Nanobody design review: the FeoA-like domain

The nanobody covers a surface formed by the N-terminus, helices and neighbouring strands of its target, a bacterial ferrous iron transporter FeoA-like domain-containing protein. Every structure and every effect on binding described here is a computational prediction, not a measurement.

Target sequence: MPLTFAKPGHTGVIQRILGKDEARRHLESLGFVVGAAVSVVAERGGNLILQIRDSRVALDRATASRILIS

Starting nanobody: QLQLVETGGGLVKPGGSLRLSCVVSGFTYSDYLSAWVRQAPGKELEWVSSIESEGGDTYYEDSVKGRFTISTDNAKNTLYLQMSSLKPEDTAVYYCARFTFFGDWVSEEHWGQGTQVTVSS

Residues are numbered sequentially along each chain, not by an antibody scheme. All substitutions are in the binder, and each mutant is made from the current lead, initially the starting nanobody.

1. L33E puts an acid in place of a CDR1 leucine that rests against target Leu18 and Leu68. Predicted affinity decreases sharply. The mutant cannot be placed reliably on the target, probably because burying a charge between two leucines is costly.

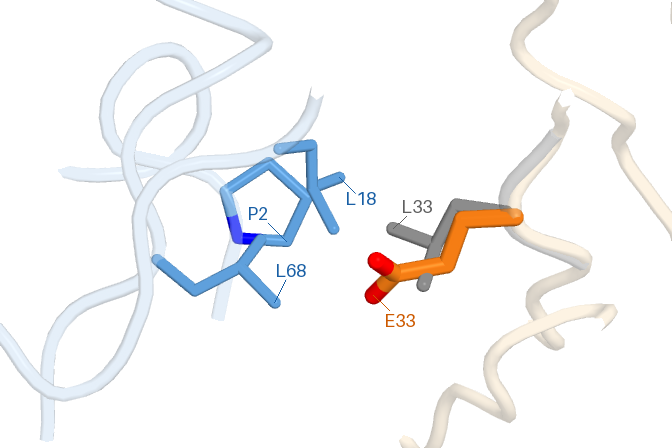
L33E is overlaid on the earlier pose near target Pro2, Leu18 and Leu68, with the old side chain gray, the new one orange and target residues blue. Here and below, any dashes link polar atoms that lie close in one sampled model; some don't hold up in repeat predictions, and the text doesn't count them.

2. D31W/E54D/S107K changes two acids at the fringe, near target Lys20, and a CDR3 serine that hydrogen-bonds to the backbone of target Ala62. The calculation strongly disfavors the combination. No dependable binding geometry emerges, and the loss cannot be assigned to one substitution.

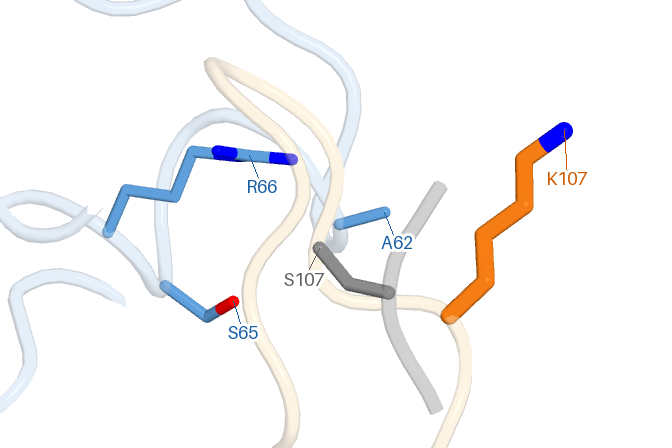
S107K is overlaid on the earlier pose beside target Ala62, Ser65 and Arg66.

3. F101T/D104R/S107D alters CDR3, where Phe101 lies against target Leu18 and Arg66, Asp104 sits near the like charge of target Glu22, and Ser107 meets target Ala62. The modelled interaction gets much weaker. The binder's placement is uncertain; losing the aromatic ring may contribute, but the effects are not separated.

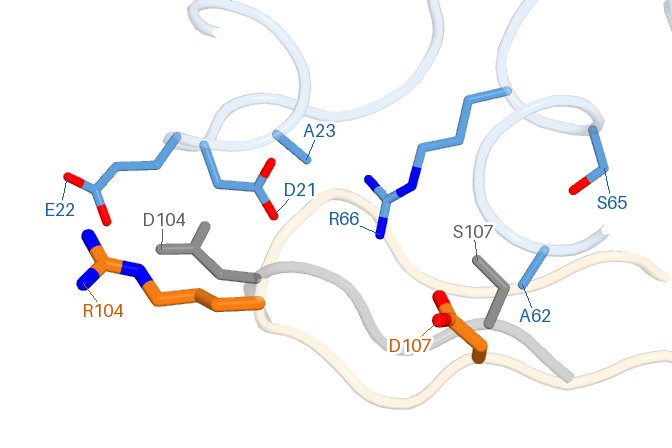
S107D and D104R are superimposed on the earlier pose near target Asp21, Glu22 and Ala62.

4. F101R alone exchanges the ring against target Leu18 and Arg66 for a positive side chain. This mutant is far inferior by the score. It has no reliable placement, plausibly because arginine gives up hydrophobic packing and repels target Arg66.

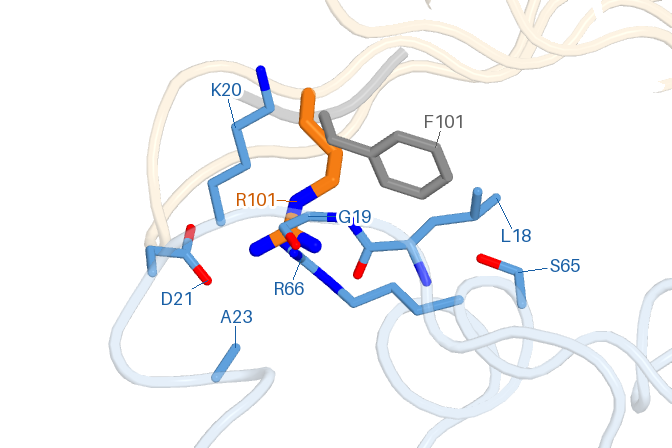
F101R is set on the earlier pose among target residues including Leu18, Lys20 and Arg66.

5. F99Y adds a hydroxyl to the CDR3 ring that contacts target Phe5. Predicted affinity is essentially unchanged, and the substitution is not kept. The tyrosine leans on target Ser65 instead, while binder Ser107 gains a hydrogen bond to target Arg66, suggesting an even trade.

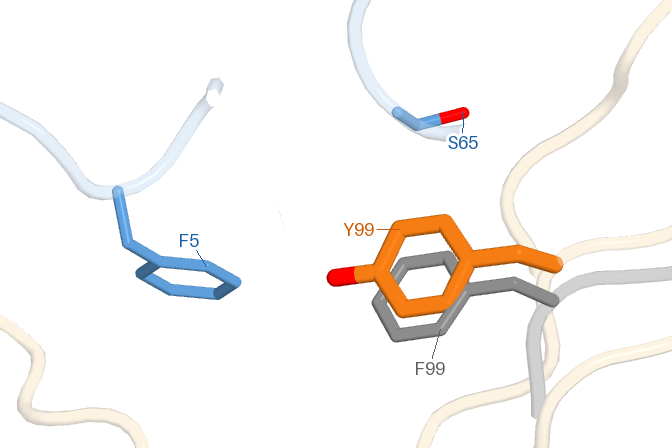
F99Y is shown with target Phe5 and Ser65.

6. E52R reverses the charge of a CDR2 glutamate that forms a salt bridge with target Arg16 and touches target Leu18. It is heavily disfavored by the calculation. No trustworthy complex results, likely because attraction to Arg16 becomes repulsion.

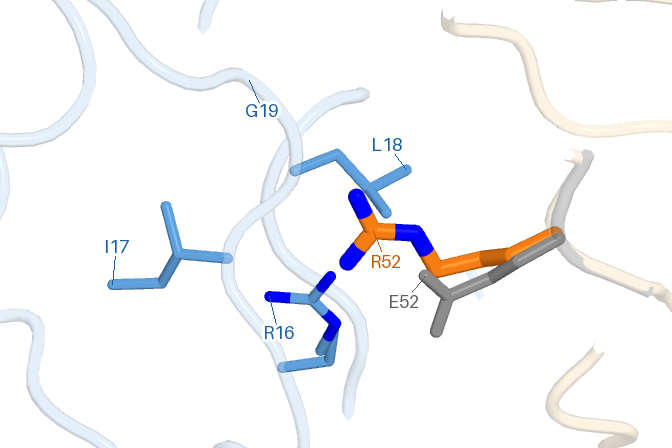
E52R is overlaid on the earlier pose beside target Arg16 through Gly19.

7. F99I/G103D/V106T changes three CDR3 residues: Phe99 contacts target Phe5, Gly103 grazes target Asp21 and Arg66, and the Val106 backbone hydrogen-bonds to that arginine. Predicted affinity increases, and this becomes the current lead. Binder Ile99 fits against target Pro2, Phe5 and Ser65, and binder Asp103 forms a salt bridge with target Lys20. These gains may together outweigh the hydrogen bonds lost at binder positions 106 and 107.

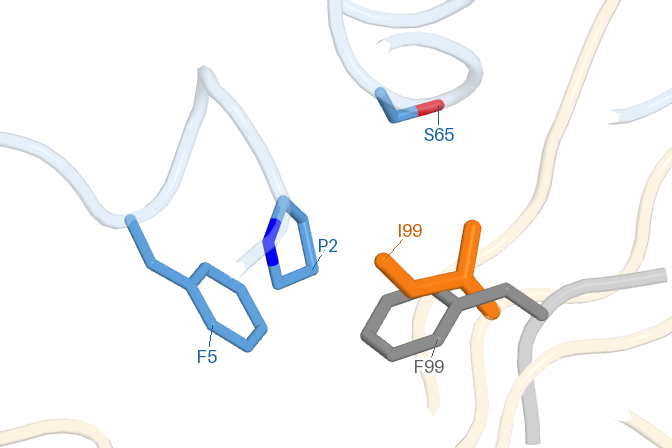
F99I is shown with target Pro2, Phe5 and Ser65.

8. F101W enlarges the ring that now touches target Leu18, Ser65 and Arg66. The modelled interaction gets stronger, and the substitution is carried forward. Tryptophan keeps those contacts and adds hydrogen bonds to target Ser65 and the Ala62 backbone, while binder Asp31 pairs with target Arg66. A broad ring with a polar group appears to suit this partly polar site.

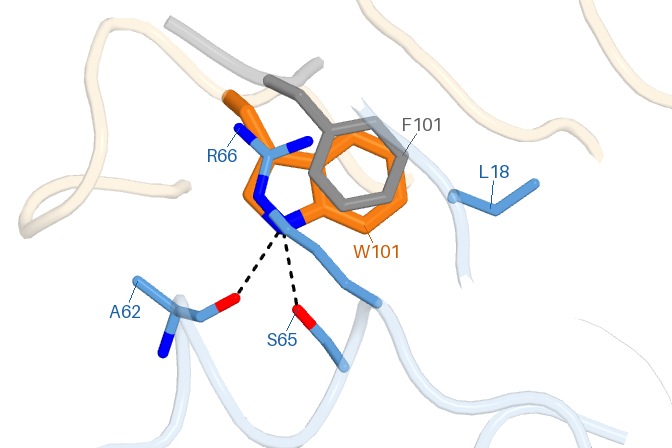
F101W appears beside target Leu18, Ala62, Ser65 and Arg66.

9. W101M puts a flexible chain in place of the indole that hydrogen-bonds to target Ala62 and Ser65. By the score, the mutant is far inferior to the current lead. Methionine still reaches target Leu18 and Arg66, but both hydrogen bonds and the salt bridge from binder Asp31 disappear. Despite new contacts elsewhere, hydrophobicity alone seems a poor replacement for the ring.

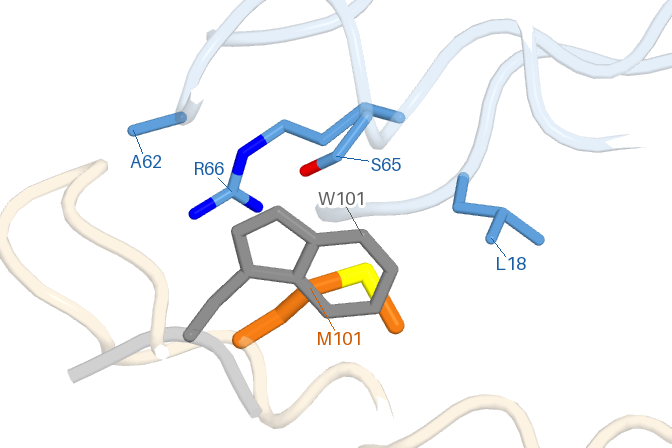
W101M is shown with target Leu18, Ala62, Ser65 and Arg66.

10. E52V/G55D/S107A replaces the glutamate paired with target Arg16, a CDR2 glycine with no lasting contact, and the serine against target Ala62. The calculation favors this mutant, which becomes the current lead. Valine keeps the contact with target Leu18, and alanine the one with Ala62. Binder Glu54, Asp55 and Asp57 now form salt bridges with Arg16, although binder Trp101 loses its hydrogen bond to Ala62. The benefit may come from having a nonpolar residue face the leucine while nearby acids take over the arginine.

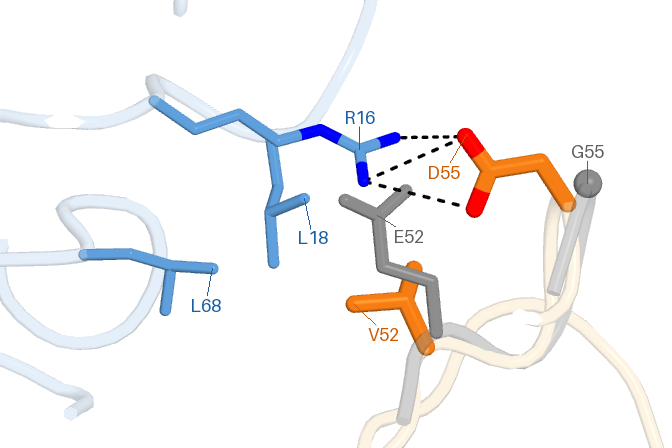
E52V and G55D are shown with target Arg16, Leu18 and Leu68.

11. W101Y swaps the indole, which lies against target Leu18 and Arg66 and hydrogen-bonds to target Ser65, for a phenol. The modelled interaction holds about steady, and the current lead keeps tryptophan. Tyrosine packs similarly and bonds to the Ser65 backbone, so either polar aromatic seems to serve.

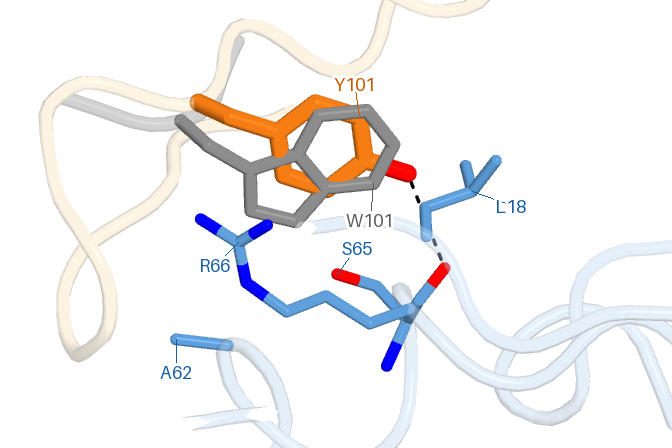
W101Y appears with target Leu18, Ala62, Ser65 and Arg66.

12. W101Q places an amide where the indole meets target Leu18, Ser65 and Arg66. A large decrease in predicted affinity follows. Glutamine loses Leu18 and only brushes the other two, suggesting that hydrogen-bonding capacity is of little use here without a ring.

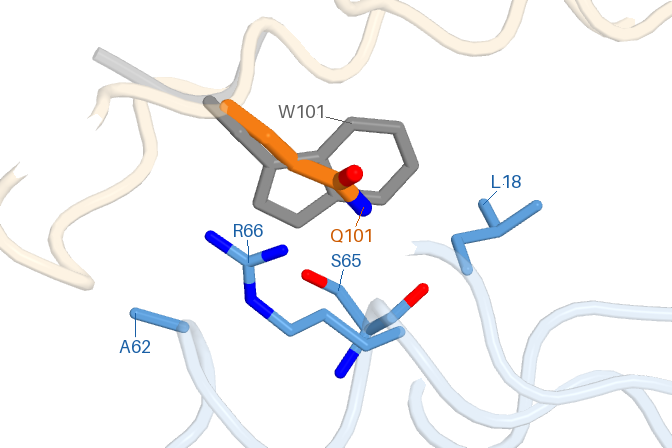
W101Q is drawn beside target Leu18, Ala62, Ser65 and Arg66.

13. S50P/D103N/D104G changes a CDR2 serine that skims target Pro2, along with two CDR3 acids. Of these, Asp103 now bonds through its backbone to target Arg66, while Asp104 bonds to the backbone of target Glu22 and touches target Ala23. The modelled interaction gets far weaker. Neither new CDR3 residue holds a contact, and binder Val37 and Ile99 come away from target Phe5. Lost loop anchoring or distortion by the proline could be responsible.

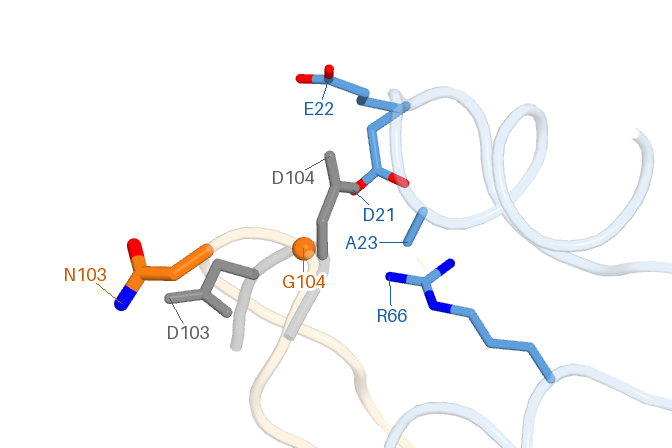
D104G and D103N are shown with target Asp21, Glu22, Ala23 and Arg66.

14. Y29S shrinks a CDR1 residue that has no persistent contact with the target. The calculation shows no real preference, so the current lead stays. Serine is likewise out of reach, which probably explains the tolerance, though binder Trp105 loses its contact with target Ala23.

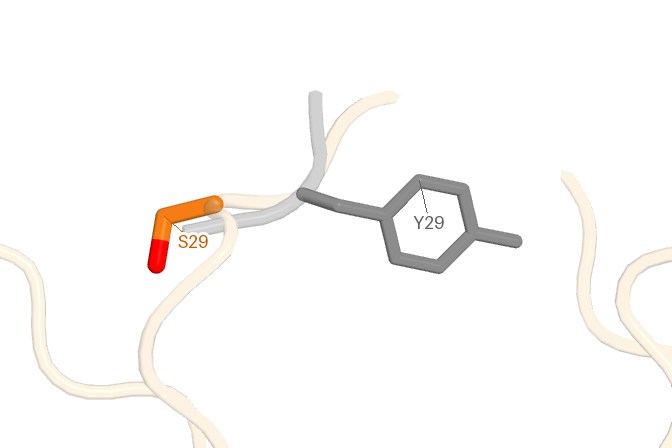
Y29S is shown with no target residue near enough to draw.

15. L33Y/W105R/E109Y replaces the leucine against target Pro2 and Leu68, the CDR3 tryptophan lying along target Glu22, Ala23 and His26, and the CDR3 glutamate paired with target Arg61. Predicted affinity decreases steeply. Binder Arg105 leaves that helix, Tyr33 keeps only target Pro2, and Tyr109 trades the salt bridge for a hydrogen bond to target Thr4. Binder Ile99 also loses target Pro2 and Phe5, so several losses may share the blame.

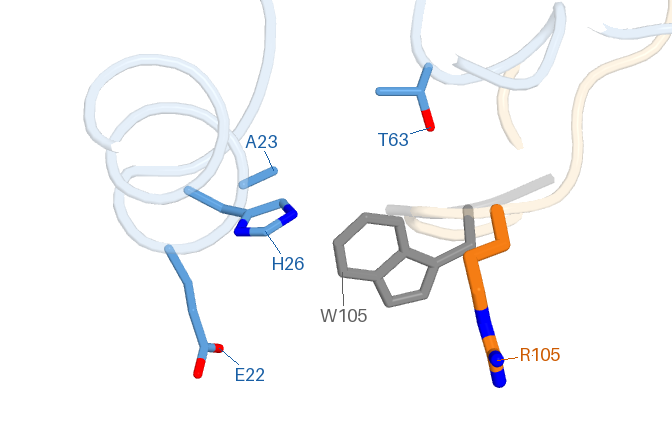
W105R is shown with target Glu22, Ala23, His26 and Thr63.

16. S50L/D104E/A107L enlarges the serine near target Pro2, the aspartate bonded to the backbone of target Glu22, and the alanine on target Ala62. The result is greatly inferior by the score. Both leucines make contact, but binder Glu104 lacks the hydrogen bond while staying near the charge of Glu22. Binder Leu33, Tyr59 and Trp105 also lose contacts, perhaps because the added bulk displaces them.

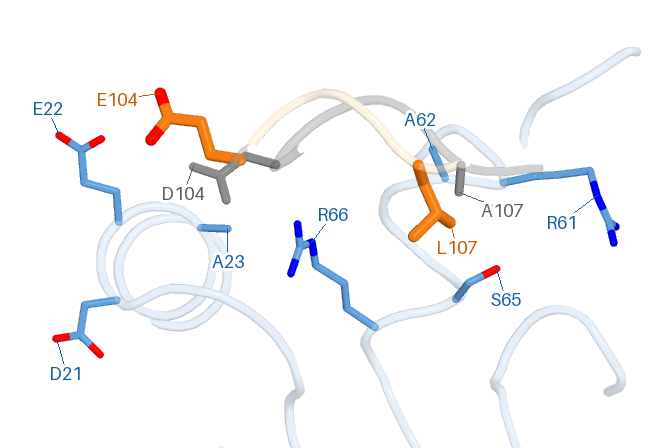
D104E and A107L appear among target residues including Glu22, Ala23 and Ala62.

17. S50G/V52L/Y59N alters CDR2, where Ser50 skims target Pro2, Val52 touches target Leu18, and Tyr59 both hydrogen-bonds to target Arg16 and covers target Leu68. The mutant is disfavored by the calculation and is not kept. The new leucine retains Leu18, but the asparagine only grazes target Met1, and binder Leu33 also loses Leu68. Removing the tyrosine is a plausible cause, though it is not tested alone.

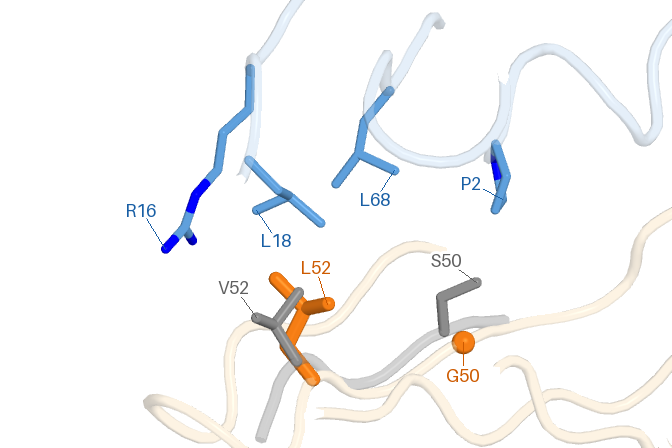
V52L and S50G are shown with target Pro2, Arg16, Leu18 and Leu68.

The best design overall is mutant 10, which carries E52V/G55D/F99I/F101W/G103D/V106T/S107A. Its predicted affinity is far above that of the starting nanobody, and its interface is modelled with confidence.

Final sequence: QLQLVETGGGLVKPGGSLRLSCVVSGFTYSDYLSAWVRQAPGKELEWVSSIVSEDGDTYYEDSVKGRFTISTDNAKNTLYLQMSSLKPEDTAVYYCARITWFDDWTAEEHWGQGTQVTVSS

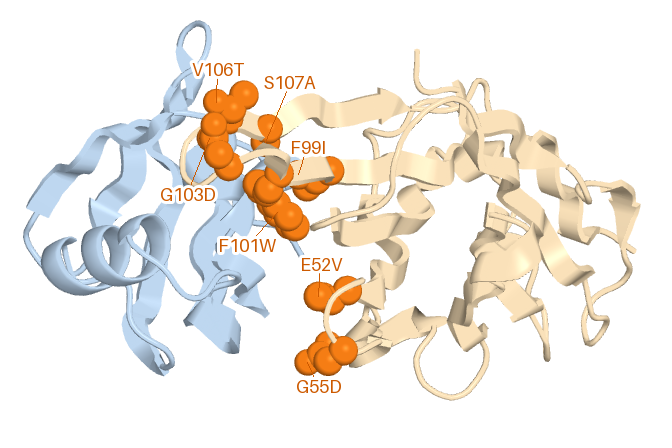
The whole final complex is shown with the target pale blue, the binder pale orange and side chains that differ from the start as orange spheres.

The predictions most clearly favor a hydrogen-bonding aromatic, tryptophan or tyrosine, at binder position 101, against target Leu18, Ser65 and Arg66. They also favor nonpolar cover for the target's hydrophobic surface: binder Val37, Trp47, Ile99 and Trp111 around target Phe5, binder Leu33 and Tyr59 on target Leu68, and binder Val52 on target Leu18. Acids meet the target's arginines, with binder positions 54, 55 and 57 at Arg16, position 31 at Arg66 and position 109 at Arg61. Binder Asp104 and Trp105 hold the target helix around Ala23, though their value is inferred only from combined substitutions.

The calculation disfavors glutamate at binder position 33, arginine at 52, and arginine, methionine or glutamine at 101. With less certainty about the individual causes, it also disfavors removing the acids at 103 and 104 or adding bulk at 50, 104 and 107.